The chemical problem at this site is how to cover exposed aromatic and aliphatic side chains while accommodating the charged groups scattered among them, on a surface built from both helices and strands. The target is a virulence factor domain-containing protein from unclassified Chloroflexota, or possibly one domain of it, and the binder is a helical minibinder of 66 residues.

Target sequence: MATLSIIWWRDIPAQVVAKDGRRSSKVVLHPRFQVAIDKAANRAGRREYNAYIAEWRKTQRPCGDDLETEVRTEAERLETEYTKHHLAELIQSGGVAGGPALPPATTSEISAT

Starting binder: GEEELIEKVEKLDMNDFDDQLLFMKIVRELAKMGLSKKAKRAIRRKAKKAEDWTGLQKEKIRDILQ

Every structure and binding outcome here is computed, and none is measured. At the start, the binder's helix 2 lies against the target's Ile7, Tyr49, Ile53 and Trp56, while helix 4 and the loop before it meet the target's Asp38, Arg47, Tyr49 and Tyr52. Each round makes swaps in the best binder so far, which I'll call the working design.

Q57D/I61V yields a binder predicted to grip the target about as firmly as the starting design. Both side chains are on helix 4, and both shrink out of steady contact: position 57 leaves the target's Tyr52, and position 61 loses its faint touch on Tyr49. The binder's Thr54 also gives up its hydrogen bonds, with surprisingly little consequence. Neither swap is kept.

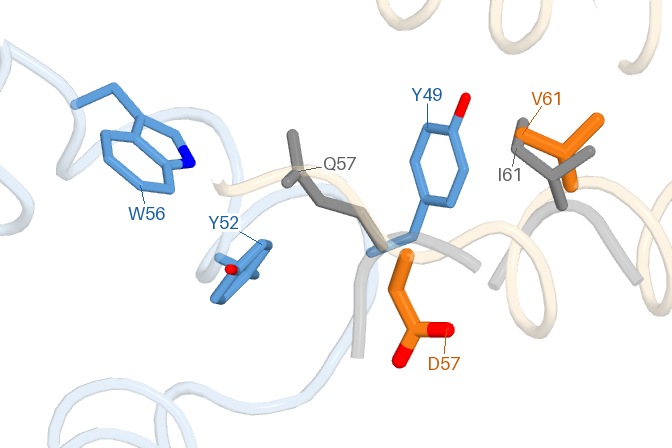
Q57D/I61V near the target's Tyr49, Tyr52 and Trp56, with old side chains gray, new ones orange and target residues blue. In every panel, a dashed line is a polar contact in that particular model; the description keeps to bonds found in a majority of the models.

With N15Q/F17W in place, the binder roughly matches the working design in predicted binding. Its Gln15, in a loop, retains only the backbone hydrogen bond to the target's Lys26. On helix 2, the larger Trp17 still covers the target's Ile7 and Trp56 and now reaches Arg57 and Lys58. The extra contact brings no net gain, so the starting design stays.

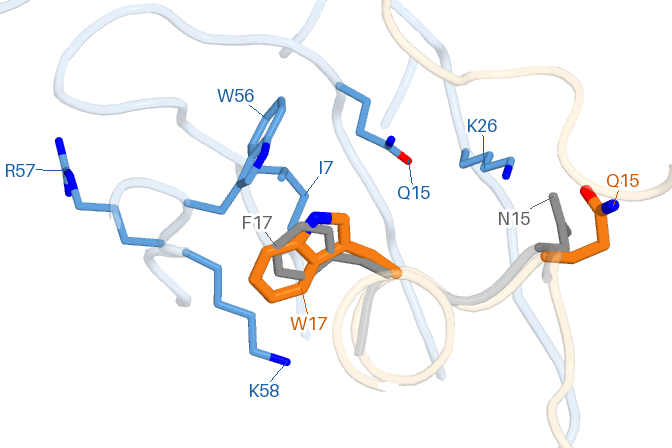
N15Q/F17W beside the target's Ile7, Lys26, Trp56, Arg57 and Lys58.

Next is R28K/K60L, and this binder is predicted to bind far more strongly. The binder's old Lys60, on helix 4, hydrogen bonds to the backbone of the target's Arg47 but sits close to its positive charge. Leu60 removes that clash and nestles against the target's Tyr49 and Tyr52. On helix 2, Lys28 keeps the target's Tyr49 but lets go of Asn50. Trading a repelled charge for hydrocarbon against aromatic rings is the likeliest explanation, though neither swap is tested alone. Both enter the working design.

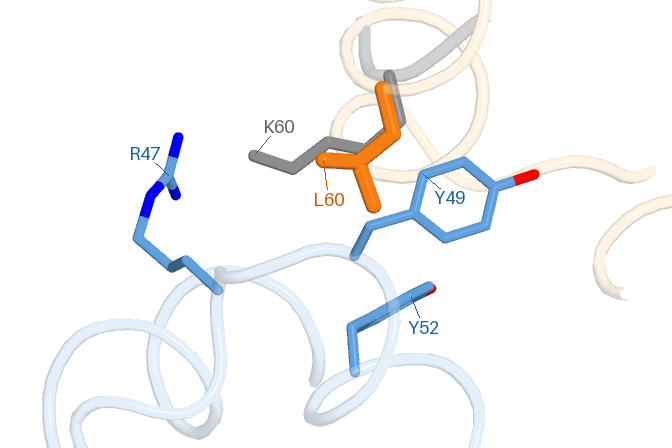
K60L among the target's Arg47, Tyr49 and Tyr52.

The N15D/Q57D change hurts predicted binding badly. The binder's Asp15 holds the backbone hydrogen bond to the target's Lys26, and its Asp57 even adds a hydrogen bond to the target's Tyr52, so the contacts don't explain the drop. Q57D was tolerated earlier, but in a different background and pairing. Both swaps are discarded.

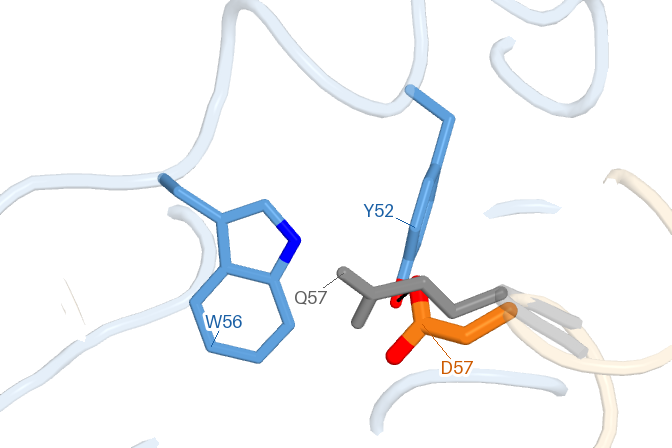
Q57D next to the target's Tyr52 and Trp56.

L56I/I61V: a better binder, by prediction. Near the start of helix 4, Ile56 preserves leucine's backbone hydrogen bond to the target's Asp38 and its contacts with Arg47 and Tyr52, and now also presses against Asp38. The binder's Thr54 picks up the target's Ile37, while its Val61 makes no lasting contact. Branching closer to the backbone may fit this spot more snugly, although the gain belongs to the pair. The working design now carries R28K/L56I/K60L/I61V.

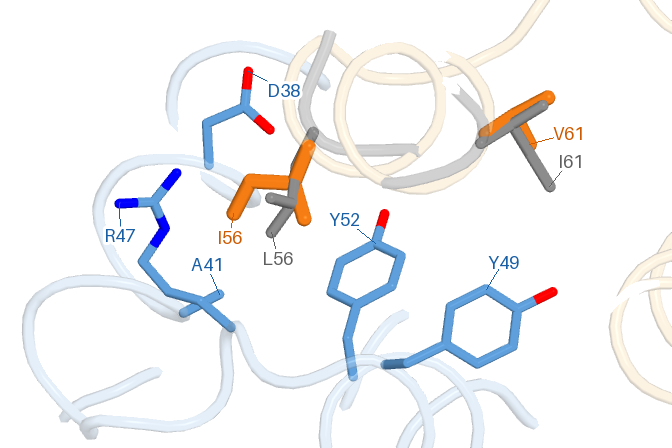
L56I/I61V with the target's Asp38, Ala41, Arg47, Tyr49 and Tyr52.

Introduce K11G/R62E and you get no real shift in predicted binding. Position 11 on helix 1 and position 62 on helix 4 have no steady contact with the target before or after, which is probably why a lost side chain and a reversed charge matter so little. The working design is unchanged.

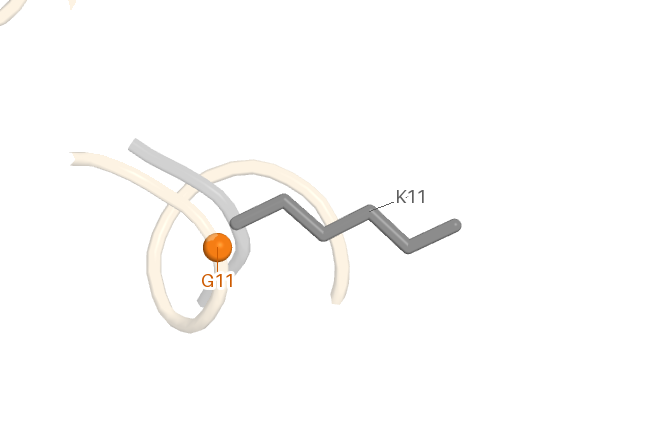
K11G, with no target residue close enough to draw.

I56L/L60F yields a binder expected to grip far less firmly. The binder's Leu56 touches the same target residues as isoleucine, but its Thr54 loses the target's Ile37. Phe60 spreads beyond the target's Tyr49 and Tyr52 to Arg47 and Glu48. Since Leu56 served in earlier working designs, I suspect the ring is too bulky here, though both swaps may contribute. Neither is adopted.

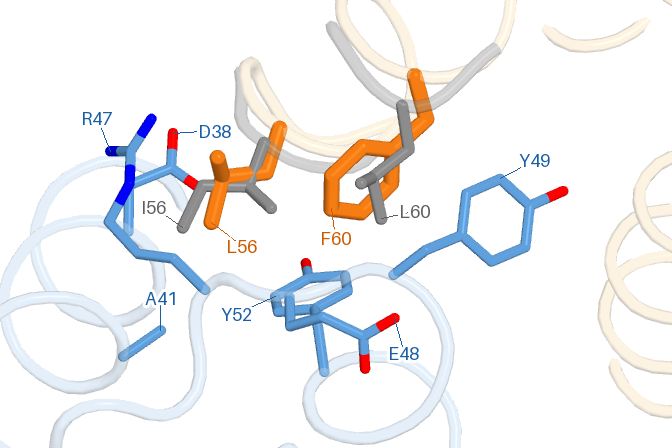
I56L/L60F against the target's Asp38, Arg47, Glu48, Tyr49 and Tyr52.

With T54Q/I64W in place, the binder falls far short of the working design in the prediction. In the loop before helix 4, Thr54 tucks against the target's Gln34, Ile37 and Trp56 and hydrogen bonds to Tyr52. The longer Gln54 merely grazes the target's Gln34, and the binder's Asp52 and Gly55 lose backbone hydrogen bonds. On helix 4, Trp64 meets the target's Tyr49 just as isoleucine does. An unseated loop seems the likelier cause, and both swaps are dropped.

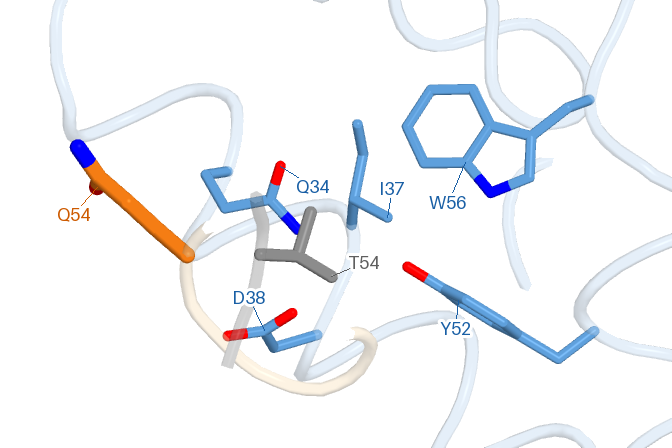
T54Q beside the target's Gln34, Ile37, Asp38, Tyr52 and Trp56.

F17L/L60D comes next, with much weaker predicted binding and no reliable placement on the target. It removes the binder's ring from the target's Ile7 and Trp56, and puts a carboxylate where leucine covers the target's Tyr49 and Tyr52. Shielding that charge from water would be costly, but there are no new contacts to check the idea against. Phe17 and Leu60 stay in the binder.

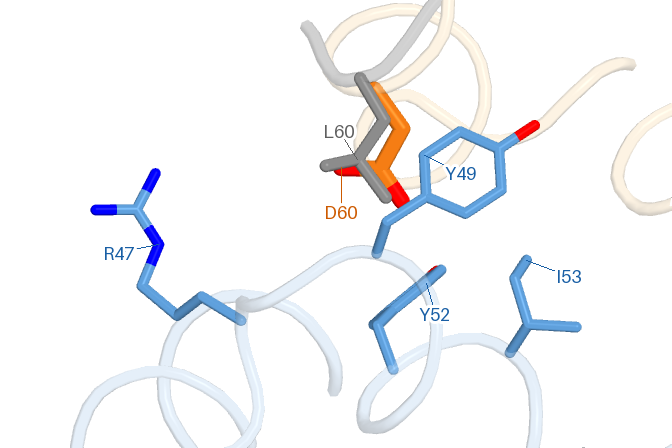
L60D, laid onto the earlier design's pose, near the target's Arg47, Tyr49, Tyr52 and Ile53.

The D16E/D52H change, both in binder loops, is about neutral for predicted binding. Glu16 maintains the salt bridge to the target's Lys19. His52 keeps the contact with the target's Val28 and the backbone hydrogen bond to Gln34, but loses aspartate's links to Gln15 and Lys26. Those polar links appear dispensable, perhaps because water can replace them. The working design stands.

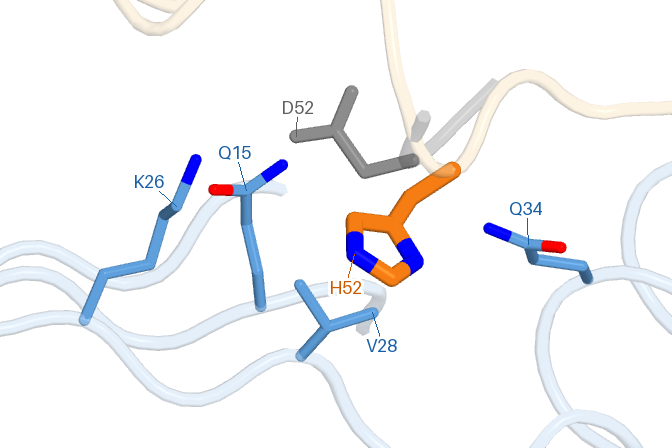
D52H with the target's Gln15, Lys26, Val28 and Gln34.

D18Q/I56M: a far worse binder in the model. Neutralizing Asp18 on helix 2 reduces its salt bridge with the target's Lys58 to a glancing touch. The binder's flexible Met56 still reaches the target's Arg47 and Tyr52 but no longer rests against Asp38. Either loss could matter, and a hydrogen bond from the binder's Thr54 to the target's Asp38 doesn't compensate. The pair is set aside.

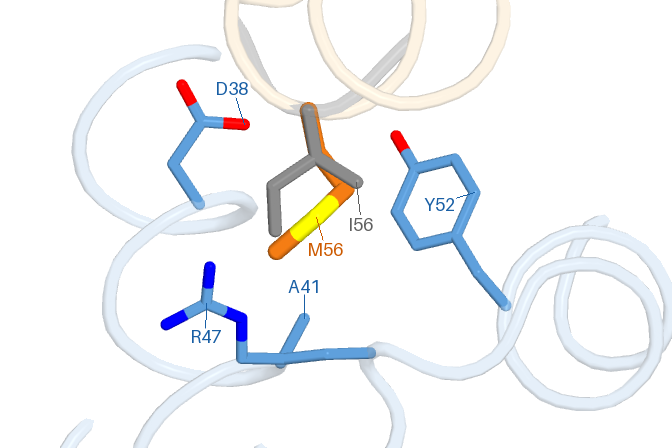
I56M near the target's Asp38, Ala41, Arg47 and Tyr52.

Introduce I56Y/Q57R and predicted binding declines steeply. The binder's Tyr56 gains a hydrogen bond to the backbone of the target's Arg47 but stops packing on Asp38, and its Arg57 extends past the target's Tyr52 to Trp56. Meanwhile the binder's Asp52 and Thr54 lose their holds on the target's Gln34 backbone link and Ile37, respectively. The added bulk may be nudging that loop away, and neither swap is retained.

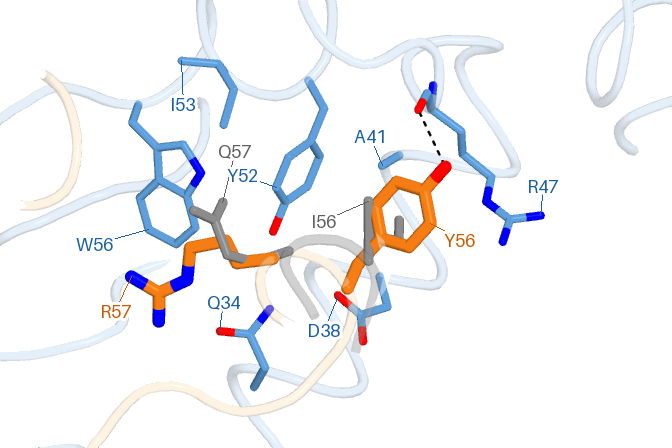
I56Y/Q57R among the target's Gln34, Asp38, Arg47, Tyr52 and Trp56.

D18F/I56A yields a binder predicted to hold on far less firmly, with no dependable bound structure. Its Phe18 cannot form the salt bridge to the target's Lys58, and its Ala56 is probably too short to fill the space between the target's Asp38, Arg47 and Tyr52. The two effects can't be separated, and the working design remains.

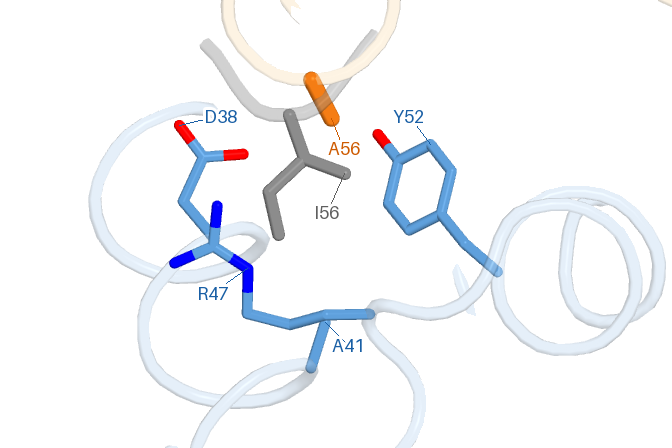
I56A with the target's Asp38, Ala41, Arg47 and Tyr52.

With K28Q/I56M in place, the binder is predicted to underperform the working design. Its Gln28 stays on the target's Tyr49 and adds a hydrogen bond to Asn50. Its Met56 again lacks the packing on the target's Asp38, and the salt bridge from the binder's Glu59 to the target's Arg47 disappears. The decline is milder than with D18Q/I56M, hinting that the binder's Asp18 is useful, though K28Q also differs. Neither swap goes forward.

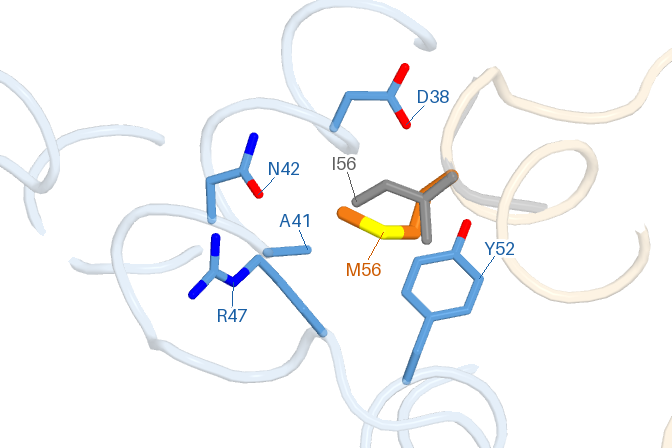
I56M beside the target's Asp38, Ala41, Asn42, Arg47 and Tyr52.

Then comes G55M/I56F, predicted to bind much more weakly. Both positions, at the start of helix 4, keep their backbone hydrogen bonds to the target's Asp38, and Phe56 touches the same residues as isoleucine. The binder's Thr54 loses the target's Ile37 but gains a hydrogen bond to Asp38. Crowding is plausible, yet these contacts hardly account for so large a drop. The binder keeps Gly55 and Ile56.

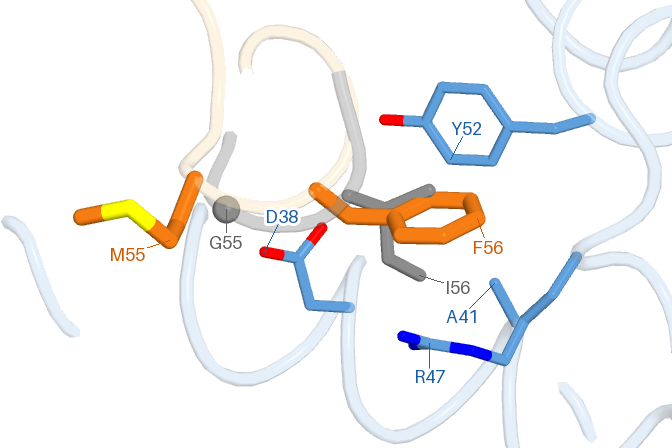
G55M/I56F against the target's Asp38, Ala41, Arg47 and Tyr52.

The L21W/K28V change sharply hurts computed binding. On helix 2, Trp21 lies against the target's Trp56 as leucine does, and Val28 still touches the target's Tyr49. Only a hydrogen bond from the binder's Asn15 to the target's Lys26 goes missing, which neutral variants also lose. The contacts leave the cause open, although valine does favor helices less than lysine. Both swaps are rejected.

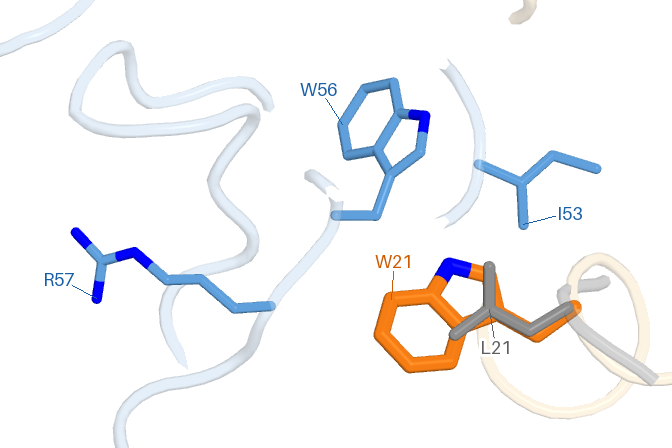
L21W near the target's Ile53, Trp56 and Arg57.

L21W/Q57N: a much worse binder by prediction, and one without a trustworthy pose. The shorter Asn57 may offer the target's Tyr52 less surface than glutamine. Since both variants with Trp21 fare poorly, I suspect it is too large for its place beside the target's Trp56, though it is never tried alone. The working design is kept.

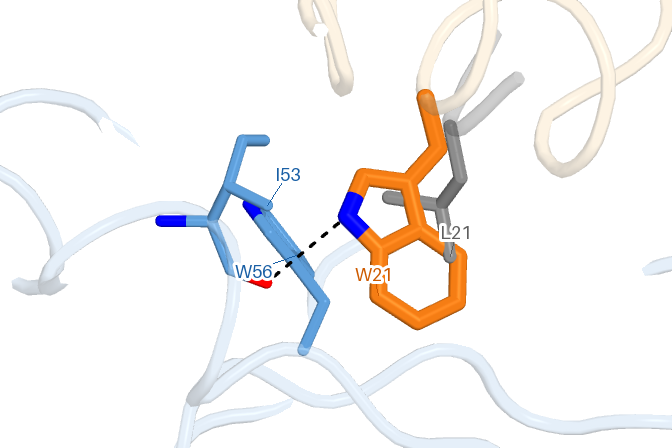
L21W beside the target's Ile53 and Trp56.

Introduce M24D/E59Y and you get a large predicted decline, with no convincing complex. On helix 2, Met24 normally lies across the target's Tyr49 and Ile53, a greasy surface that should suit aspartate poorly. On helix 4, tyrosine cannot replace the salt bridge from Glu59 to the target's Arg47. Either could be responsible, and neither is kept.

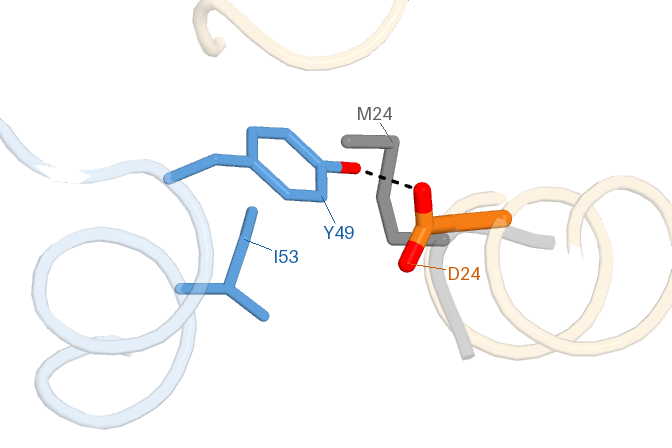
M24D next to the target's Tyr49 and Ile53.

The best design overall is therefore the one from round five, R28K/L56I/K60L/I61V, with a confidently modelled interface and far better predicted binding than the start.

Final binder: GEEELIEKVEKLDMNDFDDQLLFMKIVKELAKMGLSKKAKRAIRRKAKKAEDWTGIQKELVRDILQ

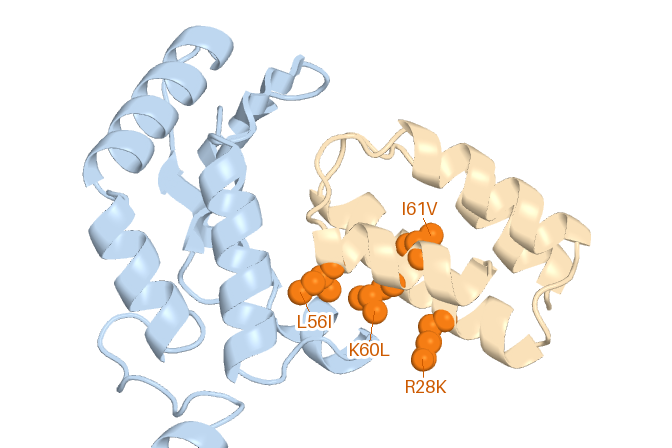
The whole final complex, with the target pale blue, the binder pale orange and side chains that differ from the start as orange spheres.

Bearing in mind that all swaps come in pairs, the predictions favor medium-sized hydrophobic side chains over the target's aromatics: Leu60 on Tyr49 and Tyr52, Met24 and Ile64 on Tyr49, and Leu21 on Trp56. Binder position 17 suits a ring, either phenylalanine or tryptophan, against the target's Ile7 and Trp56. Position 56 does best as isoleucine between the target's Asp38, Arg47 and Tyr52, with a compact Thr54 and Gly55 before it, and the backbone at 55 and 56 hydrogen bonding to Asp38.

Around that core, the predictions favor retaining the binder's Asp18 opposite the target's Lys58 and its Glu59 opposite Arg47, while binder positions 11, 16, 52 and 62 look more forgiving. They argue against charge at binder positions 24 and 60, especially a positive one beside the target's Arg47, and against large rings at 21, 56 and 60, even where a ring reaches more of the target.